Student: The target is HTH asnC-type domain-containing protein: MLDETDRRLLTALQKNAHLTAQELGQQLNLSSSQAGRRRQRLEADGYIRGYHARLDPVRMGLNVQGFVQVHLGTHGPEHSASFARLMATRPEIVSVWTMTGDADYLLRVYCDDLPSLNRLIHDVLLPHQAVSRVHSQIVMDQLKQDGPLPT

The starting minibinder is: GLHVGPGEELITEYEPAPKEFEAEITIRVPPEQQARADELVGLVTNDPKNRILEQQEIPHADGTTTYRVRFTTRVTAQVPRYYVRPKQ

The predicted pose of the binder on its target:
Amino acid sequence: MLDETDRRLLTALQKNAHLTAQELGQQLNLSSSQAGRRRQRLEADGYIRGYHARLDPVRMGLNVQGFVQVHLGTHGPEHSASFARLMATRPEIVSVWTMTGDADYLLRVYCDDLPSLNRLIHDVLLPHQAVSRVHSQIVMDQLKQDGPLPT
Amino acid sequence: GLHVGPGEELITEYEPAPKEFEAEITIRVPPEQQARADELVGLVTNDPKNRILEQQEIPHADGTTTYRVRFTTRVTAQVPRYYVRPKQ
Repeated sequence: MLDETDRRLLTALQKNAHLTAQELGQQLNLSSSQAGRRRQRLEADGYIRGYHARLDPVRMGLNVQGFVQVHLGTHGPEHSASFARLMATRPEIVSVWTMTGDADYLLRVYCDDLPSLNRLIHDVLLPHQAVSRVHSQIVMDQLKQDGPLPT
Repeated sequence: GLHVGPGEELITEYEPAPKEFEAEITIRVPPEQQARADELVGLVTNDPKNRILEQQEIPHADGTTTYRVRFTTRVTAQVPRYYVRPKQ
């Protein structure tokens, strides 16, 4: 169960994951050992799932961000599993969600350019035996990055 | 449809065949990025596999314009064929 000090620690780490136990202790009015034990417990309990670098897509040459809605025409666990395996092979597809609405899947993709997005749709997604329809929207501007979760 | 009885199994085989799909692509651009919208529309409209169903330009109060293209496209896809055989 999270107490208020745990919530403050998580807020601080979401802002700066490089904070040491000493720095966390100073911010939270805890000793370094108390801050370190709390962090370790929150990691062990799965509240902190990991630490990752966040890259700038444009600097990496990934100039197109898109959201692709996919509808399956053929239903069944083997078709869904086959499509999931296909999606897992494509580094352009960075996130996949199953949807409760009209589309079966929502994909977040990063591609170098518009022709690359077009090839992903026409050469990879549409030919798959389960797929019936694809709707793509290209991001004009991302006004907010993936922000910290509220604690 | 196809029935699978006791002692039978459903077999699925796939074969390549042409299939027509509906697709849609949407891009919203400010005026200085008109070339990006032209590139997207051209990728769709210049492809002989595509048949355009609807093409819209929707201007917005902020000066941006949405380009929406709905079309069918012809793609060689793996198409299932079903049959039933006795279990071994």

Tutor: Every structure and binding outcome here is a prediction, with no experimental measurement behind it.

Student: The first step changes the binder by Y14K. How does it fare?

Tutor: It is predicted to bind worse, so the start remains the running best. Y14, on the binder's first strand, hydrogen-bonds to target H79 and rests against target Q129. With lysine there, the binder cannot be placed reliably. Losing the ring may matter, but there are no trustworthy new contacts to compare.

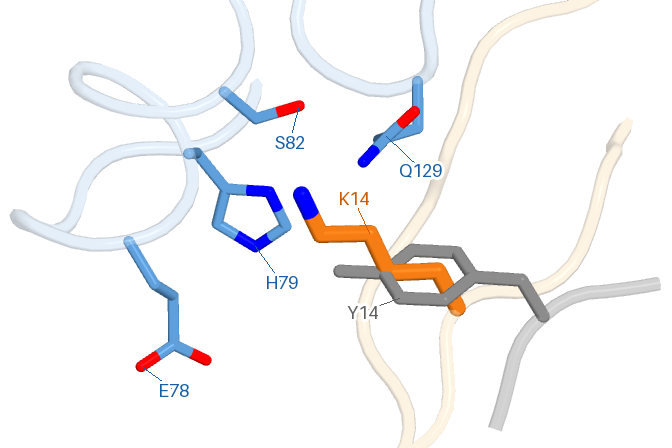
Y14K is laid onto the earlier pose, with the old side chain gray, the new one orange and target E78, H79, S82 and Q129 blue. Each close-up shows one of several predicted models, with close polar atoms joined by dashes; the discussion ignores those that don't recur across predictions.

Student: What about F71Y, on the third strand?

Tutor: The calculation strongly favors it, and it becomes the running best. Phenylalanine already lies against H122, in a target helix. Tyrosine keeps that packing and adds a hydrogen bond to the same histidine. Since the side chains differ only by a hydroxyl, the gain probably comes from giving histidine's polar ring a partner while preserving the aromatic contact.

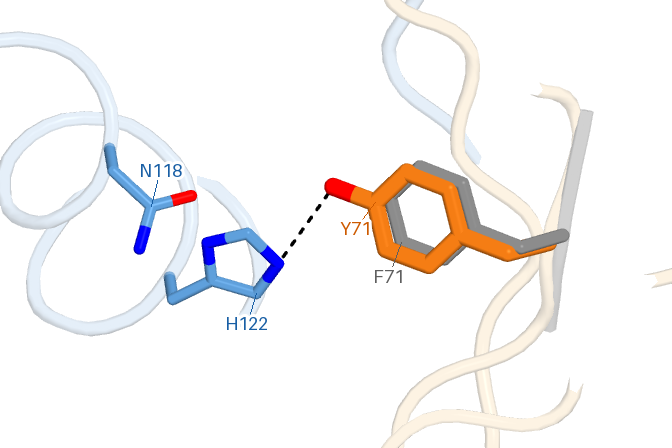
F71Y is shown beside target N118 and H122.

Student: What happens with E24N and A77Y together?

Tutor: The pair is computed to be unfavorable and is dropped. On the binder's first strand, N24 keeps glutamate's backbone bonds to target V134 and S136 and its contact with target H135. On the third, Y77 still meets target P127 and adds hydrogen bonds to the target backbone at L126 and P127. However, binder Q78 loses its backbone bond to target P127, while binder Y14 and V75 lose target Q129 and L126, respectively. The bulky ring may displace its neighbors, though neither change is isolated.

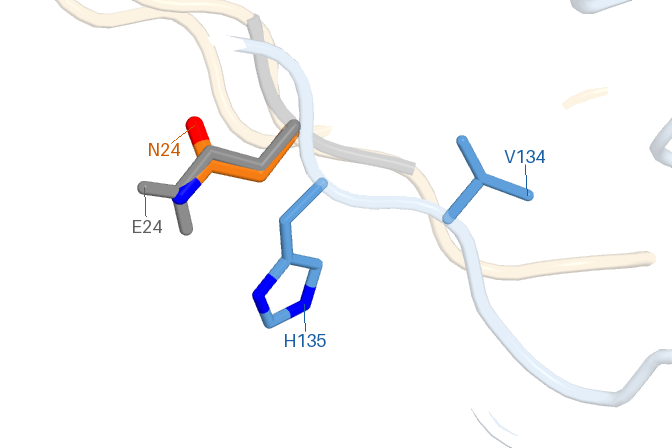
E24N appears with target V134 and H135.

Student: And E39D with Y71L?

Tutor: This variant is predicted to bind far worse than the running best. Beforehand, E39 in the binder's helix leans on target L114, and binder Y71 both packs and hydrogen-bonds with target H122. Afterward, no dependable arrangement emerges. Leucine has neither ring nor hydroxyl, making it a natural suspect, but the shorter aspartate could contribute.

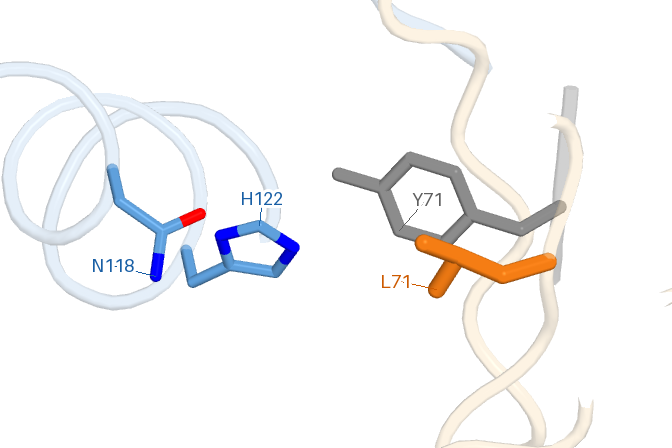
Y71L is overlaid on the earlier pose near target N118 and H122.

Student: How do R36M and T64I do?

Tutor: They are disfavored by the calculation, and neither is kept. R36, in the binder's helix, hydrogen-bonds to the backbone of target N63; methionine's side chain cannot donate that bond and only grazes target L114. Binder position 64, on the third strand, contacts target M140 either way. Binder T26 gains a bond to target H135, but binder R28 loses its contact with target M140. Either change could be responsible.

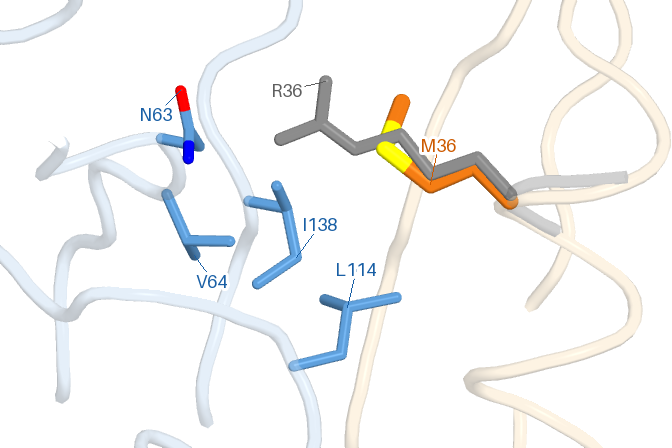
R36M is drawn among target N63, V64, L114 and I138.

Student: The next step combines E22D and V75N. What comes of it?

Tutor: Predicted binding is worse, so the running best stands. Binder D22 retains the contact with target R133 and the backbone bond to target V134, adding another to target S132. On the third strand, N75 trades valine's packing against target L126 and P127 for a bond to the backbone of target H122. Binder A77 and Q78 also lose their hold on that proline. Plausibly, a polar amide is a poor cover for this nonpolar patch.

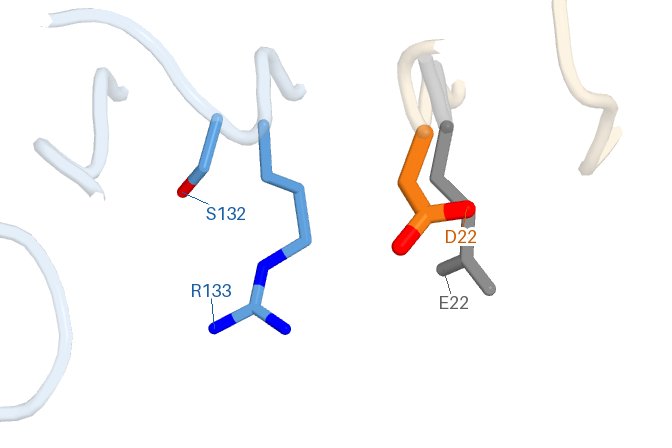
E22D is shown with target S132 and R133.

Student: What does I27A do alone?

Tutor: It is computed to be unfavorable, and isoleucine stays. Both side chains reach from the binder's first strand to target I138, but with alanine, binder L40 no longer packs there. The larger, branched side chain probably fills out a hydrophobic cluster that a methyl group cannot sustain.

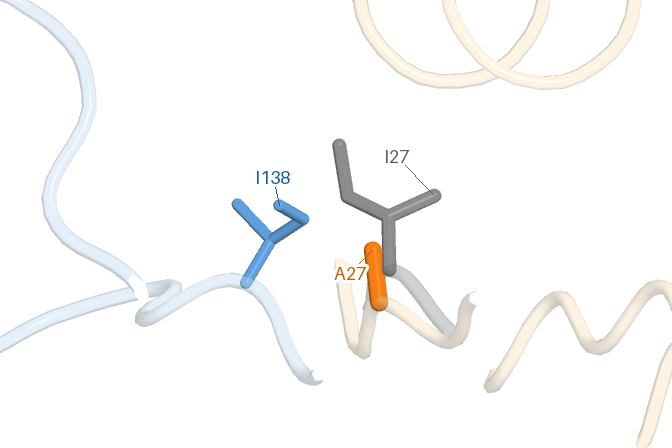
I27A appears next to target I138.

Student: What about Y14W with F21L?

Tutor: This pair is predicted to bind better and joins Y71 in the running best. Binder W14 lacks tyrosine's bond to target H79 and only brushes target Q129. Further along the first strand, L21 contacts target L126 and S132, as phenylalanine does. Binder K19 gains a hydrogen bond to the backbone of target Q129, while binder Q78 loses its bond to target P127. A smaller residue 21 might let the lysine approach, but these mixed contacts don't clearly explain the gain.

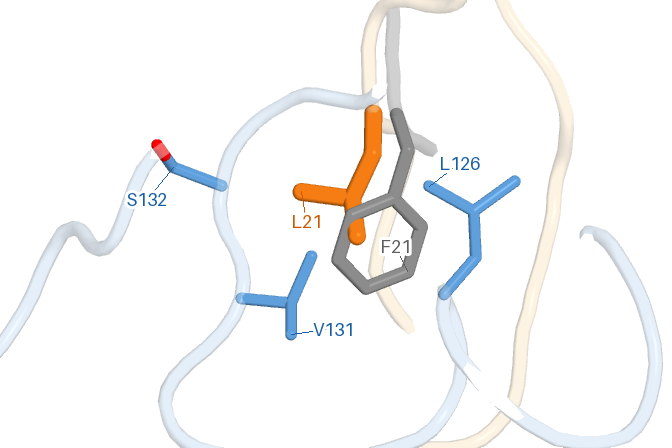
F21L is drawn with target L126, V131 and S132.

Student: And if L21I follows?

Tutor: The calculation is essentially indifferent, so leucine remains. Isoleucine keeps target L126 and S132 and adds target V131, while binder A23 picks up target L126. Binder K19 shifts its bonding from the backbone of target Q129 to that of target H128 and V131. Extra contacts need not improve the prediction.

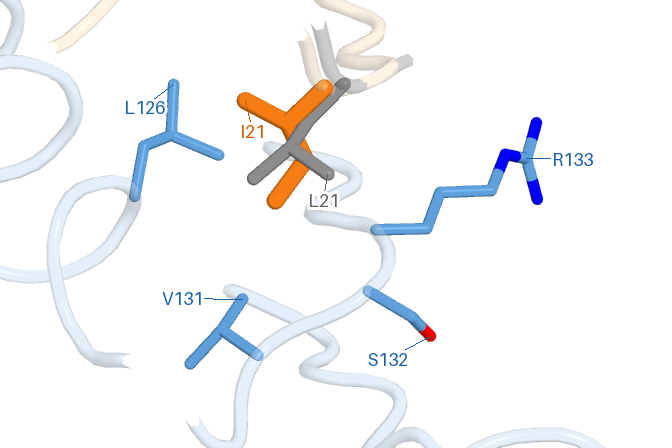
L21I is shown near target L126, V131, S132 and R133.

Student: How about L21A and L40A?

Tutor: Together they are computed to be favorable, giving a new running best. Binder A21 keeps target L126 but lets go of target S132. In the binder's helix, A40 keeps target L114 but leaves target I138, and binder I25 loses target S136. Meanwhile, binder K19 moves from target Q129 to bond with the target backbone at L126, H128 and V131. Backbone carbonyls suit lysine's charged tip, which may outweigh the lost packing, though neither alanine can be credited alone.

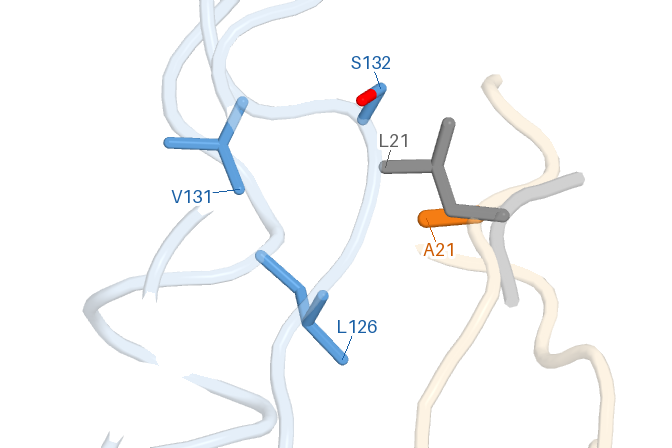
L21A appears beside target L126, V131 and S132.

Student: What does A40L with L43N give?

Tutor: A design predicted to bind worse, which is set aside. Binder position 40 touches target L114 either way, and binder I25 regains target S136. But where binder L43 lies against L114, P115 and N118 in a target helix, asparagine merely skims the proline. Lost hydrophobic packing between the helices is a likely cause, although restoring L40 may also cost something.

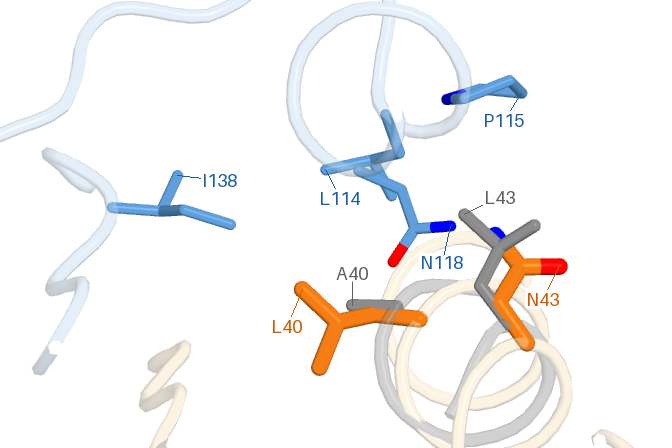
L43N and A40L are drawn with target L114, P115, N118 and I138.

Student: And A21S with V29K?

Tutor: The calculation disfavors them, leaving the running best in place. Binder S21 meets target L126 as alanine does. Binder V29, also on the first strand, has only glancing contact with target M140, and lysine just skirts that residue and target V139. So little shifts that the contacts leave this result unexplained.

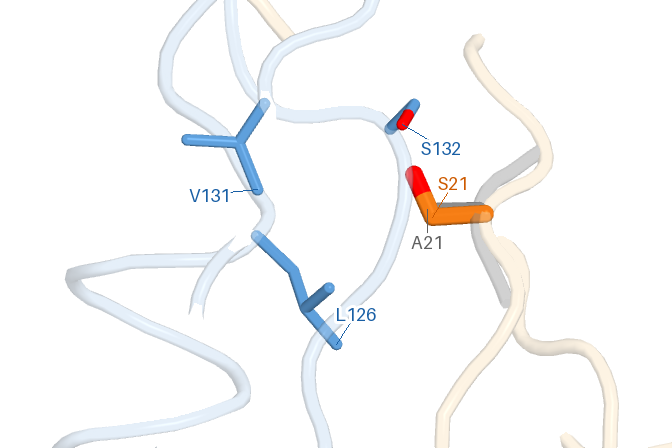
A21S is shown with target L126, V131 and S132.

Student: What is the effect of A77Q?

Tutor: It is computed to be about neutral and is not adopted. In the running best, binder A77 now hardly reaches target P127. Glutamine adds only a faint touch on target Q129, so its longer side chain seems to find no useful partner in this loop.

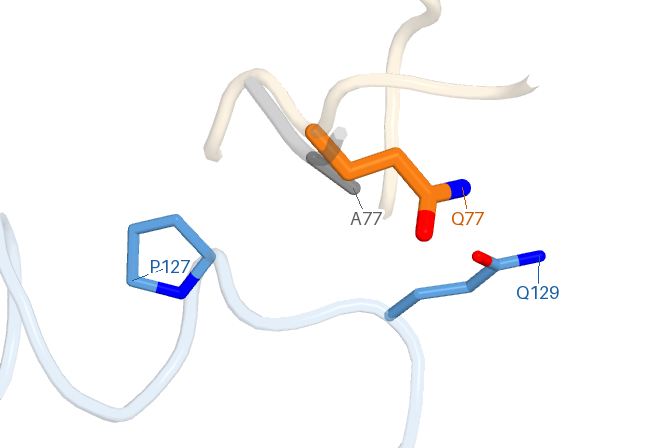
A77Q appears near target P127 and Q129.

Student: And T64D?

Tutor: Predicted binding is about the same, and threonine stays. Binder T64 rests against target M140, whereas aspartate scarcely meets it. That particular contact probably contributes little, perhaps because binder R28 and P30 also cover the methionine.

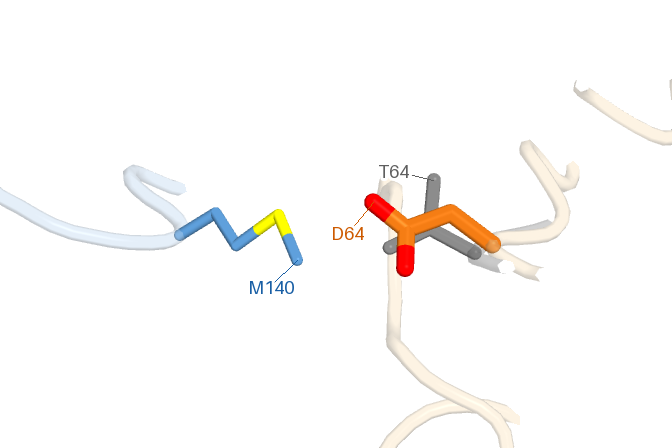
T64D is drawn beside target M140.

Student: How does the step with I25V and Q78L turn out?

Tutor: The calculation shows no clear preference, so neither is carried forward. On the binder's first strand, I25 packs against target I138, while the shorter valine only brushes target H135, S136 and I138. Binder position 78 remains at the fringe of target P127 and Q129. The looser packing appears tolerable in this combination.

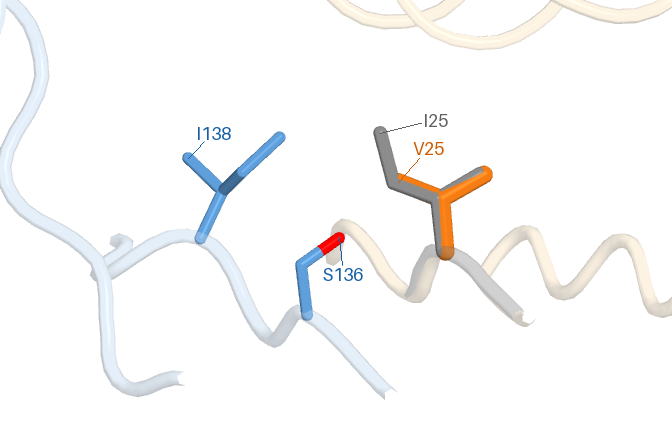
I25V is shown with target S136 and I138.

Student: What about W14K with I25L?

Tutor: They are predicted to bind about as well as the running best, which is retained. Binder L25 preserves the packing on target I138. Binder W14 only grazes target Q129, and lysine makes no lasting contact. Since Y14K is unfavorable in the starting design, the effect of lysine here seems to depend on the surrounding sequence and on what it replaces.

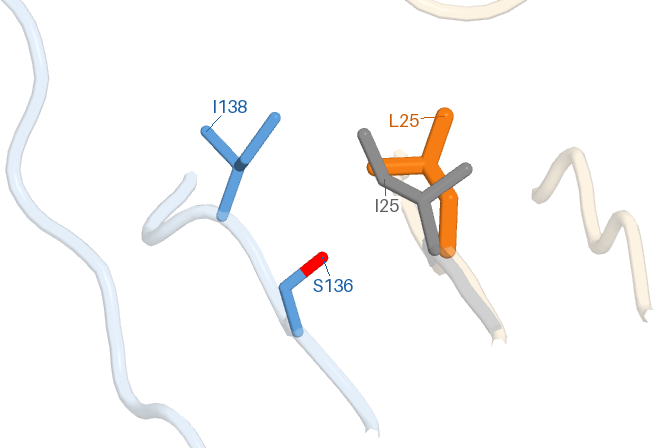
I25L appears alongside target S136 and I138.

Student: And R36M paired with A77Q?

Tutor: That is computed to be roughly neutral, and the running best is unchanged. Binder M36 gives up arginine's bond to target N63 for light touches on target V64, L114 and I138, while binder Q77 skims target P127 and Q129. The bond therefore looks dispensable here, which cautions against blaming it alone for the earlier result with T64I.

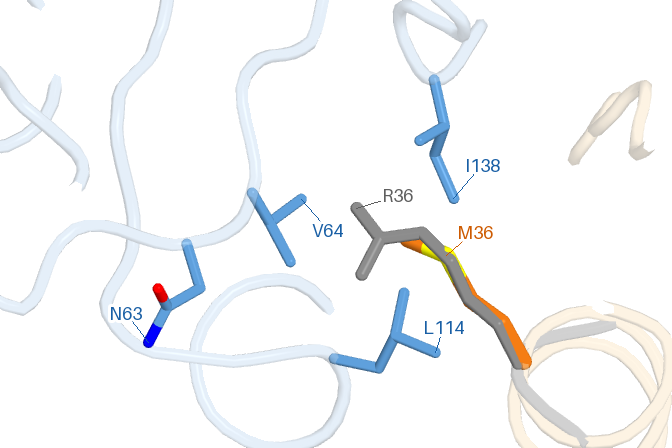
R36M is shown near target N63, V64, L114 and I138.

Student: What happens with Y71M and P80T?

Tutor: The calculation strongly disfavors the pair, and it is discarded. In the running best, binder Y71 packs and bonds with target H122, and P80, on the same binder strand, sits against target Q129. The variant's placement is too uncertain to read contacts from. Both steps that remove Y71 fare far worse, consistent with an anchoring role, though each includes a second change.

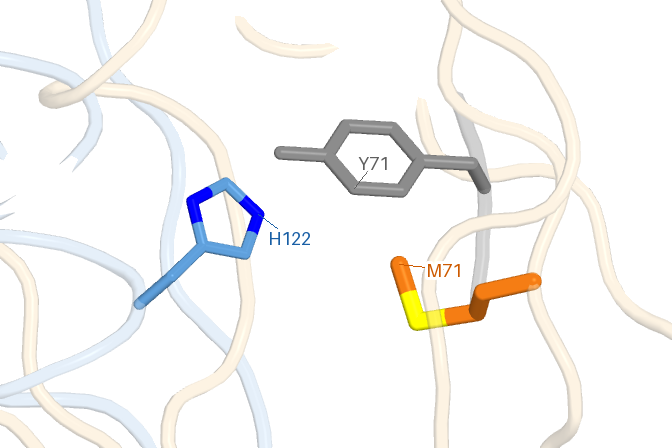
Y71M is superimposed on the earlier pose beside target H122.

Student: How do A21K and I27K fare?

Tutor: They are predicted to bind worse and are not kept. Binder K21 still touches target L126 and bonds to the target backbone at L126, H128 and V131, but binder K19 loses those very bonds, so one lysine simply replaces another. Binder A77 gains packing on target P127. Binder K27 still meets target I138, yet brings a charge to a hydrophobic spot. That may be the cost, and it would fit the preference for isoleucine over alanine there.

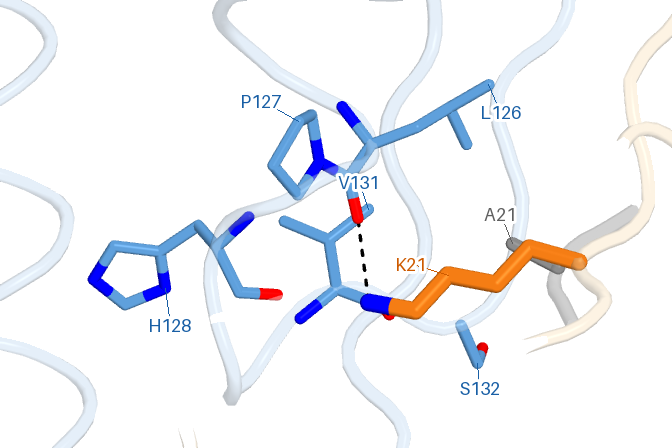
A21K is drawn with target L126, P127, H128, V131 and S132.

Student: Which design is best overall?

Tutor: The one carrying Y14W, F21A, L40A and F71Y. It is predicted to bind far better than the start, with a confidently modelled interface. Its sequence is: GLHVGPGEELITEWEPAPKEAEAEITIRVPPEQQARADEAVGLVTNDPKNRILEQQEIPHADGTTTYRVRYTTRVTAQVPRYYVRPKQ

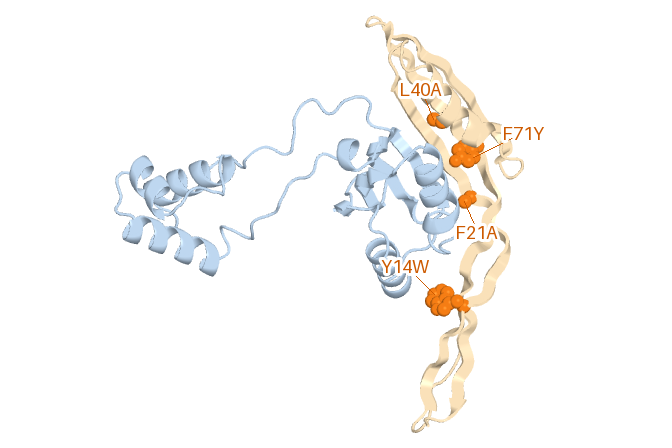
The whole final complex shows the target in pale blue and the binder in pale orange, with side chains that differ from the start as orange spheres.

Student: So what does this target want from a binder?

Tutor: The predictions most clearly favor tyrosine at binder position 71, offering target H122 both a ring and a hydrogen bond. Binder E22, E24 and T26 pair with the target strand from S132 to I138 through their backbones, so strand geometry probably matters there. Nonpolar side chains appear preferred at binder I27 against target I138, binder L43 against target L114 and P115, and binder V75 against target L126 and P127, though only position 27 is tested alone. Alanines at binder positions 21 and 40 are favored together, with binder K19 reaching the backbone of the target loop.

Binder positions 25, 64 and 77 tolerate some substitutions without a predicted gain. The calculations argue against replacing Y71, shrinking I27, putting polar groups on the hydrophobic patches, or adding hydrogen bonds at the expense of existing contacts.